# Side-chain replacements in a minibinder against a HicB-like antitoxin

The target was a bacterial protein containing a HicB-like antitoxin domain.

Target sequence: MHYPIVIHKDRRSDYGVTVPDLPGCFSAGSTLDEAIAMAREAIELHIEGLIEEGQPVPRAGRVEDHARDPANTGGTWAVVSIDASRLRTNAKRINITIPERVLDQVDRFARQTGDTRSGCLVKAVTEYVRQSKPKHGPSEKARTRRRAAARRK

Starting binder sequence: GEEILKEIEEPIGKGQSVVFIFYKKLGSNKLDAGIVLFGKVARLYESDTEQLLSDPEILEQFVKTVKRLAKRELRRQ

Structure prediction before any mutation:
Amino acid sequence: MHYPIVIHKDRRSDYGVTVPDLPGCFSAGSTLDEAIAMAREAIELHIEGLIEEGQPVPRAGRVEDHARDPANTGGTWAVVSIDASRLRTNAKRINITIPERVLDQVDRFARQTGDTRSGCLVKAVTEYVRQSKPKHGPSEKARTRRRAAARRK
Amino acid sequence: GEEILKEIEEPIGKGQSVVFIFYKKLGSNKLDAGIVLFGKVARLYESDTEQLLSDPEILEQFVKTVKRLAKRELRRQ
């Protein structure tokens, strides 16, 4: 998989990297090489997170298409290659007991949709959990201890 | 001077955290952000900071990805 990236820097910032096809995937580095290496890791971990949550992985677009978007001007374009084999190392093998008739339903659906038993189970469980998710937002509470550090000089 | 607009602390294990701090510089009103991890600070590009502050879903995804990266690095230590 090859994801386009846009590399930016001003005099004040580190090298910043934006991944147009992965909203919320940004990285930074004090050197260009570091910023690109961090972008590769950020892309891998972002995609792994989407997979673990049962979310679709956005298809990589083309540099020429993203370069037409005015929001992506003012930077240097590159392409980051992602090794798909590394993305699957986080899967865990488990043993479970499932009623035979339910398993037969899963296997039939997998055949009809060109999927695997495991793929169908992951999607089904992820969707069930999503529907049951509590309403209140992230447990992000404003932490005040950093205010003391921020007031120094 | 600086005004803190948002501060997020995420635990990553072994008593360590990653901290996201978003500021406004009072003289210029420019937005800035620092990511504090393992005693180091990365400073974000201004347009990335603006995007993070304007869209809660983008911020949530960014925090998740950085947290995963921090946990991976913690395991390597």

All structures and binding outcomes below were predicted by computation, and none was measured in an experiment.

## Round 1: Ile58Ala

Ile58, in the binder's second helix, rested against the target's Gly24 and Phe26. When Ile58Ala was applied, contact with the target was predicted to weaken. The variant could not be placed reliably, but the shorter side chain probably gave up nonpolar contact. The starting design was retained.

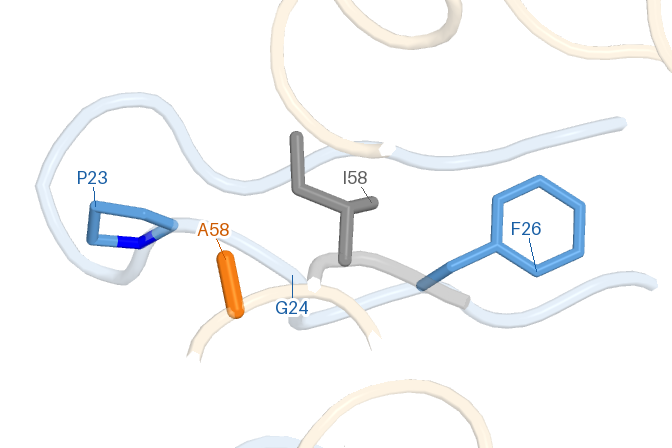
Ile58Ala near the target's Pro23, Gly24 and Phe26, with the old side chain in gray, the new one in orange and target residues in blue. Dashes in these pictures mark polar contacts in a single prediction; a bond that most other predictions lack is treated as absent in the text.

## Round 2: Tyr45Glu

Tyr45, in a binder loop, lay against the target's His8, Lys9 and Asp10. Tyr45Glu weakened predicted binding and was dropped. No dependable model of the complex emerged. Losing the ring's broad surface and bringing a negative charge toward Asp10 were both plausible causes.

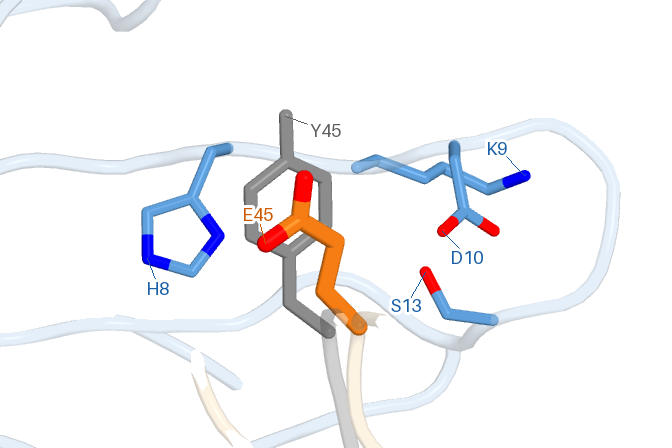
Tyr45Glu with the target's His8, Lys9, Asp10 and Ser13.

## Round 3: Leu52Ile

Leu52, in the binder's first helix, touched the target's Phe26. With Leu52Ile, the binder was predicted to grip the target better, and the variant became the best design so far.

Ile52 still touched Phe26. Elsewhere in the binder, Ile58 left that ring and Lys25 settled against the target's Arg12. Isoleucine branches closer to the backbone than leucine and may have fitted the site better, though the contacts gave no clear explanation.

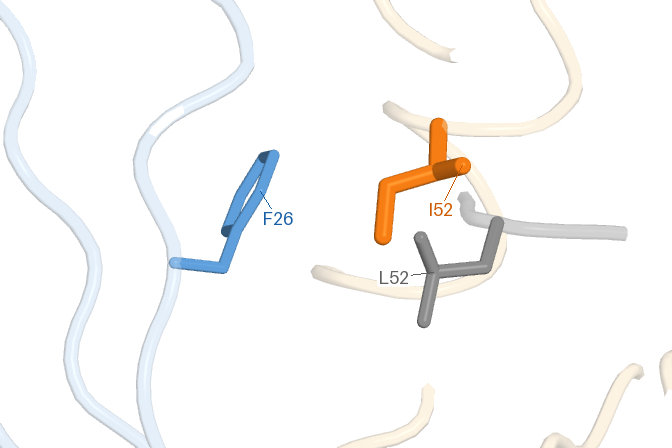
Leu52Ile beside the target's Phe26.

## Round 4: Asp32Tyr and Val66Gln

Asp32, in the binder's third strand, formed a salt bridge with the target's Arg12, while Val66, in its second helix, had no lasting target contact. The variant with Asp32Tyr and Val66Gln performed better in the predictions than the best design so far, and both replacements were carried forward.

The binder shifted, and Gln66 hydrogen-bonded to the backbone of the target's Phe26, while Tyr32 made no consistent contact. The binder's Glu7 gained a salt bridge with the target's Arg147, and Ile58 returned to Phe26. Glutamine's longer, polar side chain may have added an anchor, but neither replacement was tested alone.

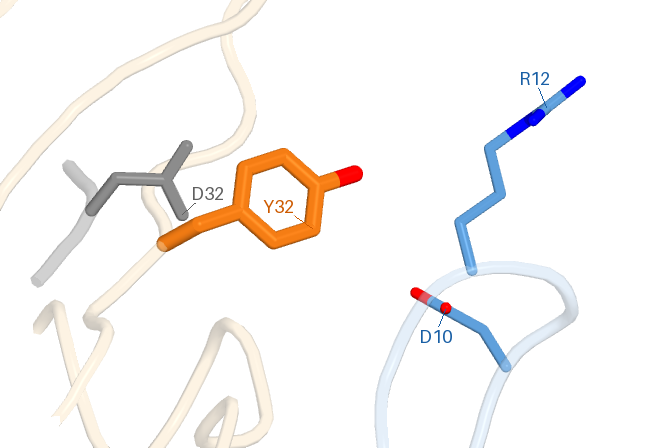
Asp32Tyr with the target's Asp10 and Arg12.

## Round 5: Phe62Leu

Phe62, in the binder's second helix, sat against the target's Gly24 and Phe26. Under Phe62Leu, predicted affinity went down sharply, so phenylalanine stayed.

Leu62 reached the same two residues, but the binder moved. Its Glu7 lost the salt bridge to the target's Arg147, and its Arg43 lost a backbone-to-backbone hydrogen bond with the target's Asp14. The larger, flat ring probably helped seat the binder so that these other contacts could form.

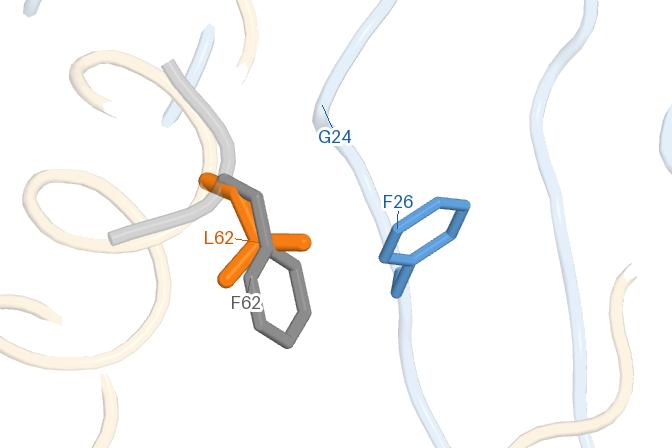
Phe62Leu with the target's Gly24 and Phe26.

## Round 6: Lys25Asp

Lys25, in the binder's second strand, held a positive charge close to the target's Arg12, which is also positive. Between the best design so far and the Lys25Asp variant, the better predicted binder was the variant, which was carried forward.

Asp25 lay against Arg12 and formed a salt bridge with it. The binder's Tyr32 now touched the target's Asp10 and Ser13, hydrogen-bonding to the former, while Glu7 lost some contact with the target's Arg147. Turning repulsion into attraction was the likely source of the gain.

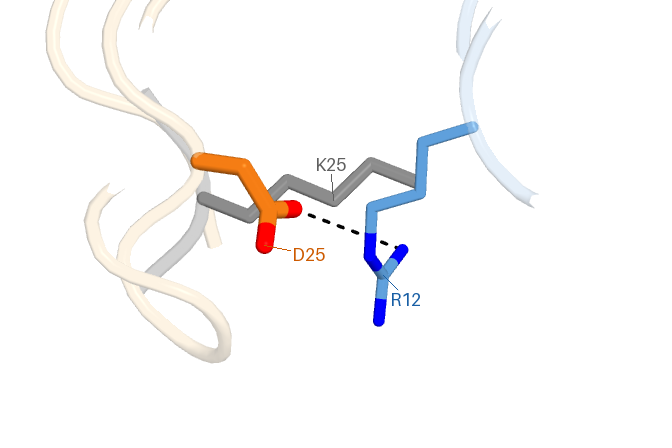
Lys25Asp beside the target's Arg12.

## Round 7: Ile8Leu

Ile8, in the binder's first strand, only grazed the target's Glu140. When Ile8Leu was applied, binding was expected to persist about unchanged, and the replacement was not kept. The binder shifted and Leu8 brushed the target's Thr144. Neither side chain seemed engaged enough to matter.

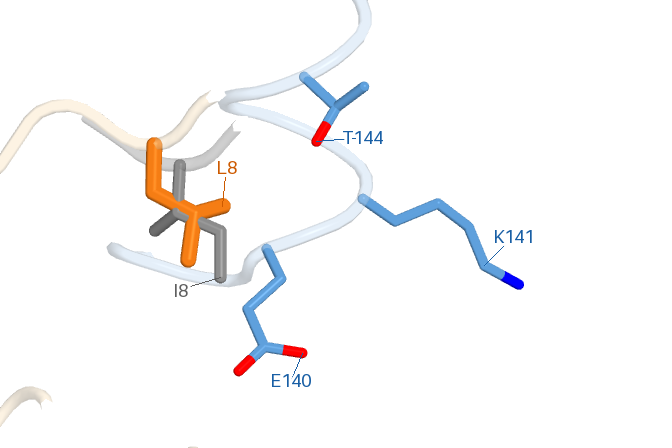
Ile8Leu with the target's Glu140, Lys141 and Thr144.

## Round 8: Arg43Lys

Arg43, in the binder's fourth strand, touched the target's Ser13 and hydrogen-bonded through its own backbone to Asp14. It also bonded to the backbone of the target's Ala150. Arg43Lys left predicted binding essentially unchanged, and arginine stayed.

Lys43 kept the Ser13 and Asp14 contacts but not the Ala150 bond, which therefore looked dispensable. The binder's Glu73 also came near the like-charged Glu41 of the target. Preserving the positive charge and backbone bonds at position 43 was apparently enough.

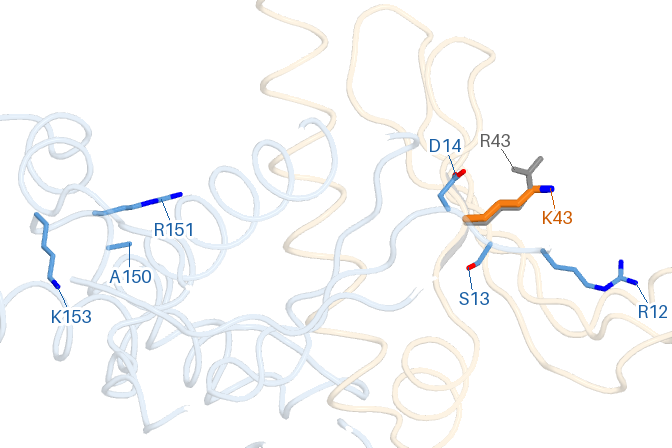
Arg43Lys with target residues including Ser13, Asp14 and Ala150.

## Round 9: Lys64Phe

Lys64, in the binder's second helix, formed a salt bridge with the target's Glu53. With Lys64Phe, the modelled grip on the target was worse, and the replacement was dropped.

In a shifted complex, Phe64 leaned on the target's Gly49, and the binder's Gln61 met the target's His46. These contacts probably did not repay the loss of the charge pair.

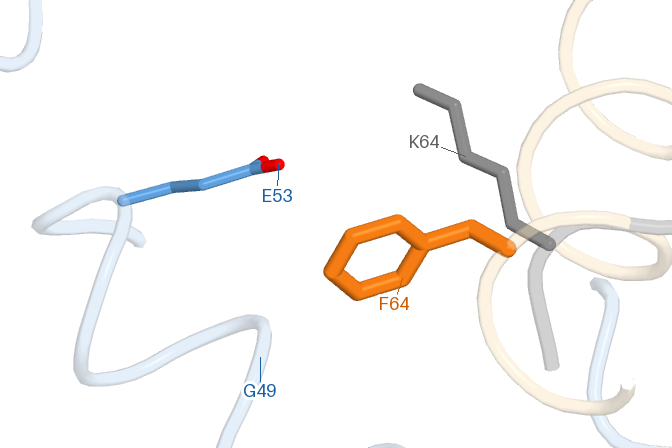
Lys64Phe with the target's Gly49 and Glu53.

## Round 10: Phe62Met and Thr65Met

In the binder's second helix, Phe62 touched the target's Phe26, while Thr65 touched Ala42 and His46 and hydrogen-bonded to the histidine. The variant with Phe62Met and Thr65Met was predicted to perform far worse than the best design so far and was set aside.

Its position on the target was too uncertain to read contacts from. The two flexible methionines removed an aromatic ring and a hydrogen-bonding hydroxyl, and either loss, or both, could have been responsible.

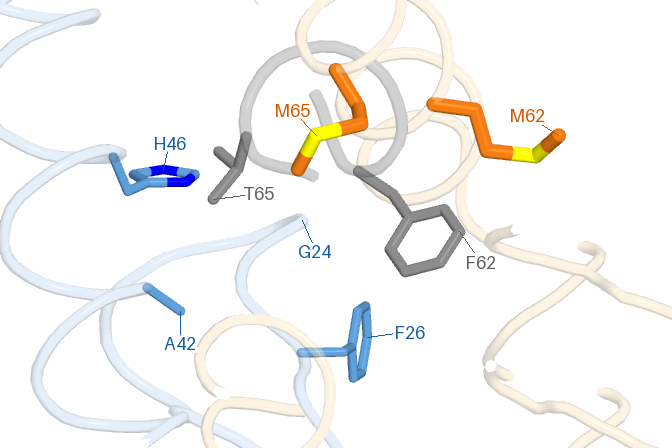
Phe62Met and Thr65Met laid onto the earlier design's pose, with the target's Gly24, Phe26, Ala42 and His46.

## Round 11: Lys6His and Leu44Met

Lys6, in the binder's first strand, made only glancing contact with the target's Glu140. Leu44, in a loop, rested on the target's Phe26 and Ser27. Under Lys6His and Leu44Met, computed affinity held steady, and neither was kept.

His6 touched the target's Thr144, Met44 retained Phe26 but not Ser27, and the binder's Ser28 reached the target's Arg12. Methionine probably filled much of leucine's nonpolar role, although opposing effects of the two replacements could not be excluded.

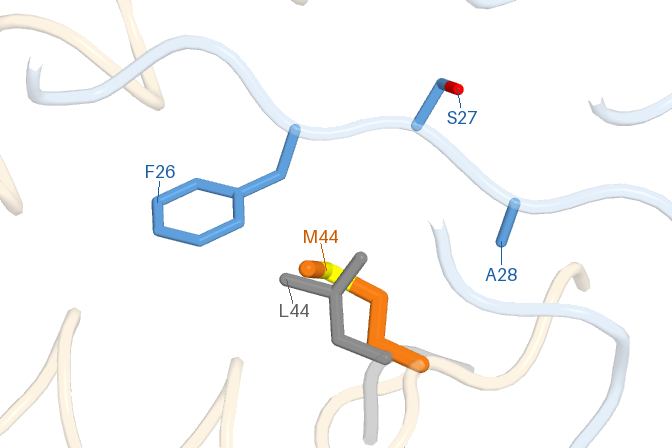
Leu44Met with the target's Phe26, Ser27 and Ala28.

## Round 12: Ser47Gln

Ser47, in the binder's first helix, scarcely reached the target's Ala71. Of the best design so far and the Ser47Gln variant, neither was the better predicted binder, so serine stayed. Gln47 made the same marginal contact, suggesting that the longer side chain found nothing more to hold.

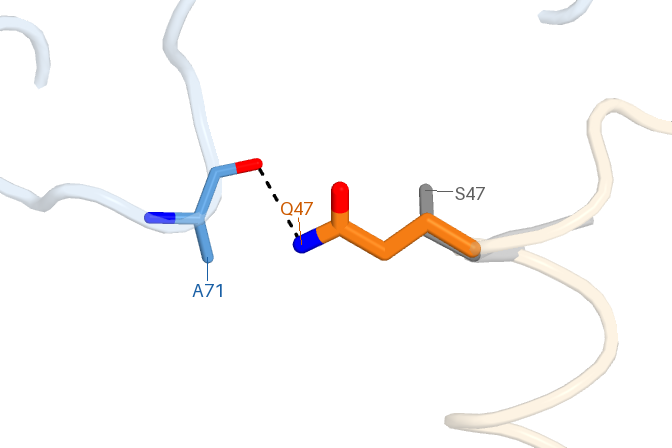
Ser47Gln near the target's Ala71.

## Round 13: Arg43Glu

The binder's Arg43 still linked the fourth strand to the target's Ser13, Asp14 and Ala150. When Arg43Glu reversed its charge, binding was predicted to weaken, and the replacement was dropped.

Glu43 kept the backbone bonds to Asp14 and formed salt bridges with the target's Arg12 and Lys153, and the binder's Glu2 also paired with Arg12. However, the Ser13 and Ala150 contacts disappeared, and the binder's Leu44 came off the target's Phe26. Since lysine had given up Ala150 without penalty, the Ser13 and Phe26 losses were the likelier causes.

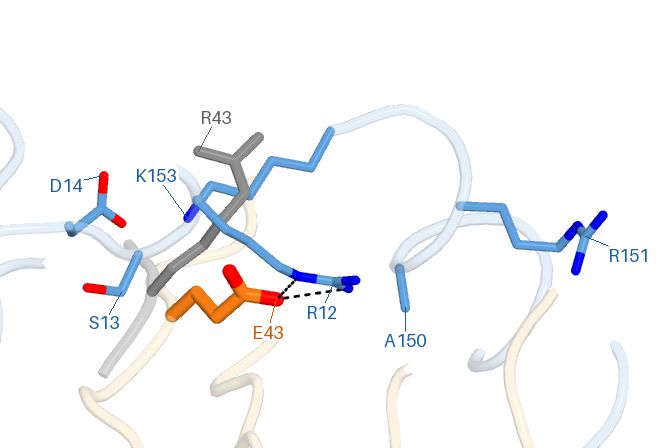
Arg43Glu with target residues including Arg12, Ser13, Asp14 and Lys153.

## Round 14: Arg43Lys and Thr65Asn

Arg43, in the binder's fourth strand, contacted the target's Ser13, Asp14 and Ala150, and Thr65, in its second helix, contacted Ala42 and His46. Together, Arg43Lys and Thr65Asn weakened predicted binding, and neither was kept.

Lys43 behaved as it had alone. Asn65 kept the His46 hydrogen bond and added one to the backbone of the target's Gly24, but lost Ala42. The binder shifted, gaining contacts through Gln61 and Arg68 while Leu44 left the target's Phe26. Because Arg43Lys alone was neutral, Thr65Asn was the probable cause, perhaps because asparagine lacks threonine's methyl group to fit against Ala42.

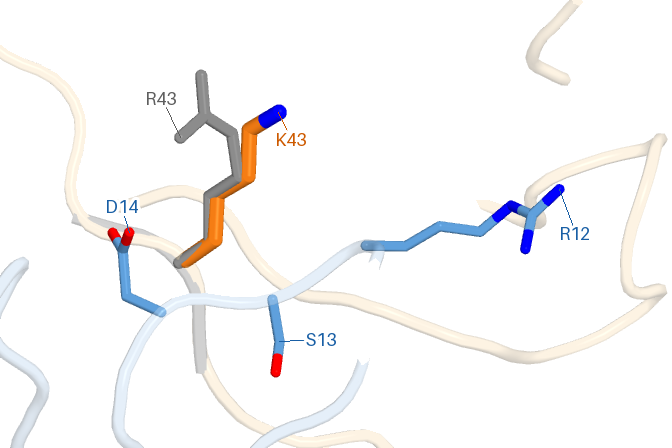
Arg43Lys with the target's Arg12, Ser13 and Asp14, showing the old binder laid onto the new pose.

## Round 15: Ile52Thr

Ile52, in the binder's first helix, lay against the target's Phe26. With Ile52Thr, the binder was predicted to grip the target far worse, so isoleucine stayed.

Thr52 hardly reached the ring, and the binder moved. Its Ile58 and Phe62 picked up the target's Pro23 and Gly24, respectively, but Arg43 lost its backbone bonds to the target's Asp14, and Tyr45 left His8. Threonine branches like isoleucine, so the position probably needed nonpolar bulk more than branching alone.

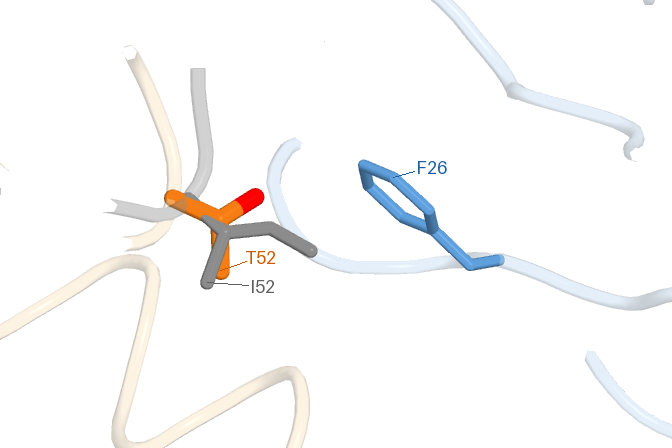
Ile52Thr beside the target's Phe26.

## Round 16: Tyr45Phe

The binder's loop residue Tyr45 still covered the target's His8, Lys9 and Asp10. Under Tyr45Phe, predicted affinity held steady, and tyrosine was retained. Phe45 touched the same residues. Taken with Tyr45Glu, this suggested that the ring did the work and the hydroxyl added little.

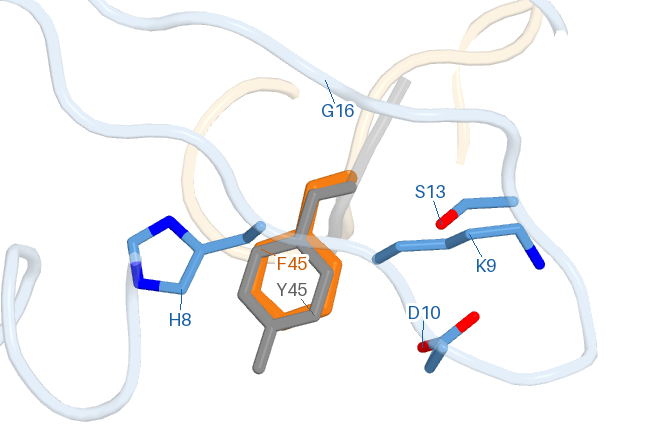
Tyr45Phe with target residues including His8, Lys9 and Asp10.

## Round 17: Asp48Glu

Asp48, in the binder's first helix, hydrogen-bonded to the target's Thr18 and touched Phe26. Between the best design so far and the Asp48Glu variant, the predictions favored neither, and aspartate stayed.

Glu48 touched the target's Gly16, Val17 and Phe26 and bonded to the Val17 backbone in place of Thr18. The binder's Gln51 reached the target's Ala71, and its Glu73 approached the like-charged Glu41. One hydrogen bond seemed to have been traded for another of similar value.

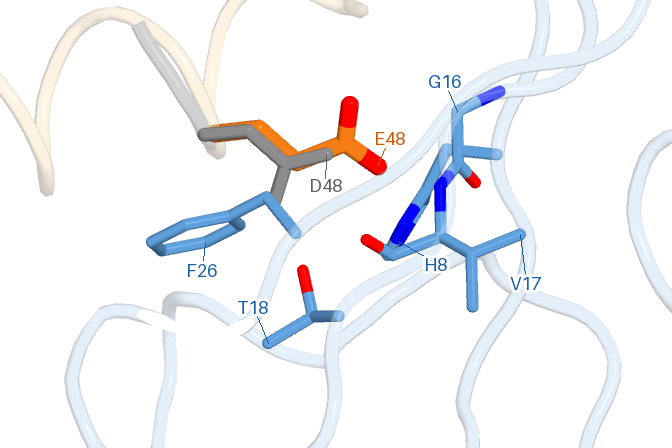
Asp48Glu with target residues including Val17, Thr18 and Phe26.

## The design with Lys25Asp, Asp32Tyr, Leu52Ile and Val66Gln

The best design overall was the round 6 variant, which carried these four replacements. It was predicted to bind far better than the starting design, and its interface was modelled with confidence.

Final binder sequence: GEEILKEIEEPIGKGQSVVFIFYKDLGSNKLYAGIVLFGKVARLYESDTEQILSDPEILEQFVKTQKRLAKRELRRQ

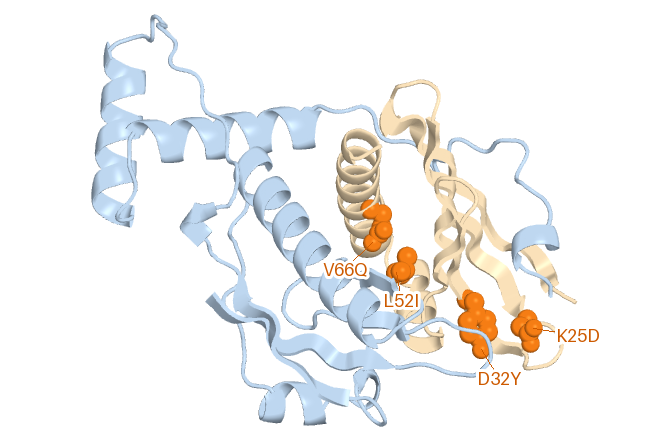
The whole final complex, with the target in pale blue, the binder in pale orange and the side chains that differ from the start as orange spheres.

## What the target wanted from a binder

The predictions favored large nonpolar side chains around the target's Phe26: isoleucine at binder positions 52 and 58 and phenylalanine at 62. They also favored an aromatic ring at 45, either tyrosine or phenylalanine, against the target's His8 to Asp10.

Among polar residues, they favored Asp25 opposite the target's Arg12, Lys64 opposite Glu53, and Thr65 against Ala42 and His46. Position 43 accepted arginine or lysine, with its backbone bonded to the target's Asp14, and position 48 accepted either acidic residue. Tyr32 and Gln66 were favored as a pair. The binder's Arg68, Leu69, Arg72 and Arg76 also lined the target's helix around Glu41 and Leu45, but were never varied.

The predictions argued against shrinking the nonpolar side chains around Phe26, replacing the ring at 45 with an acid, or putting a positive charge at 25, a negative one at 43 or an aromatic ring at 64. Added salt bridges and hydrogen bonds did not improve predicted binding in the variants where the binder's Leu44 came away from the target's Phe26.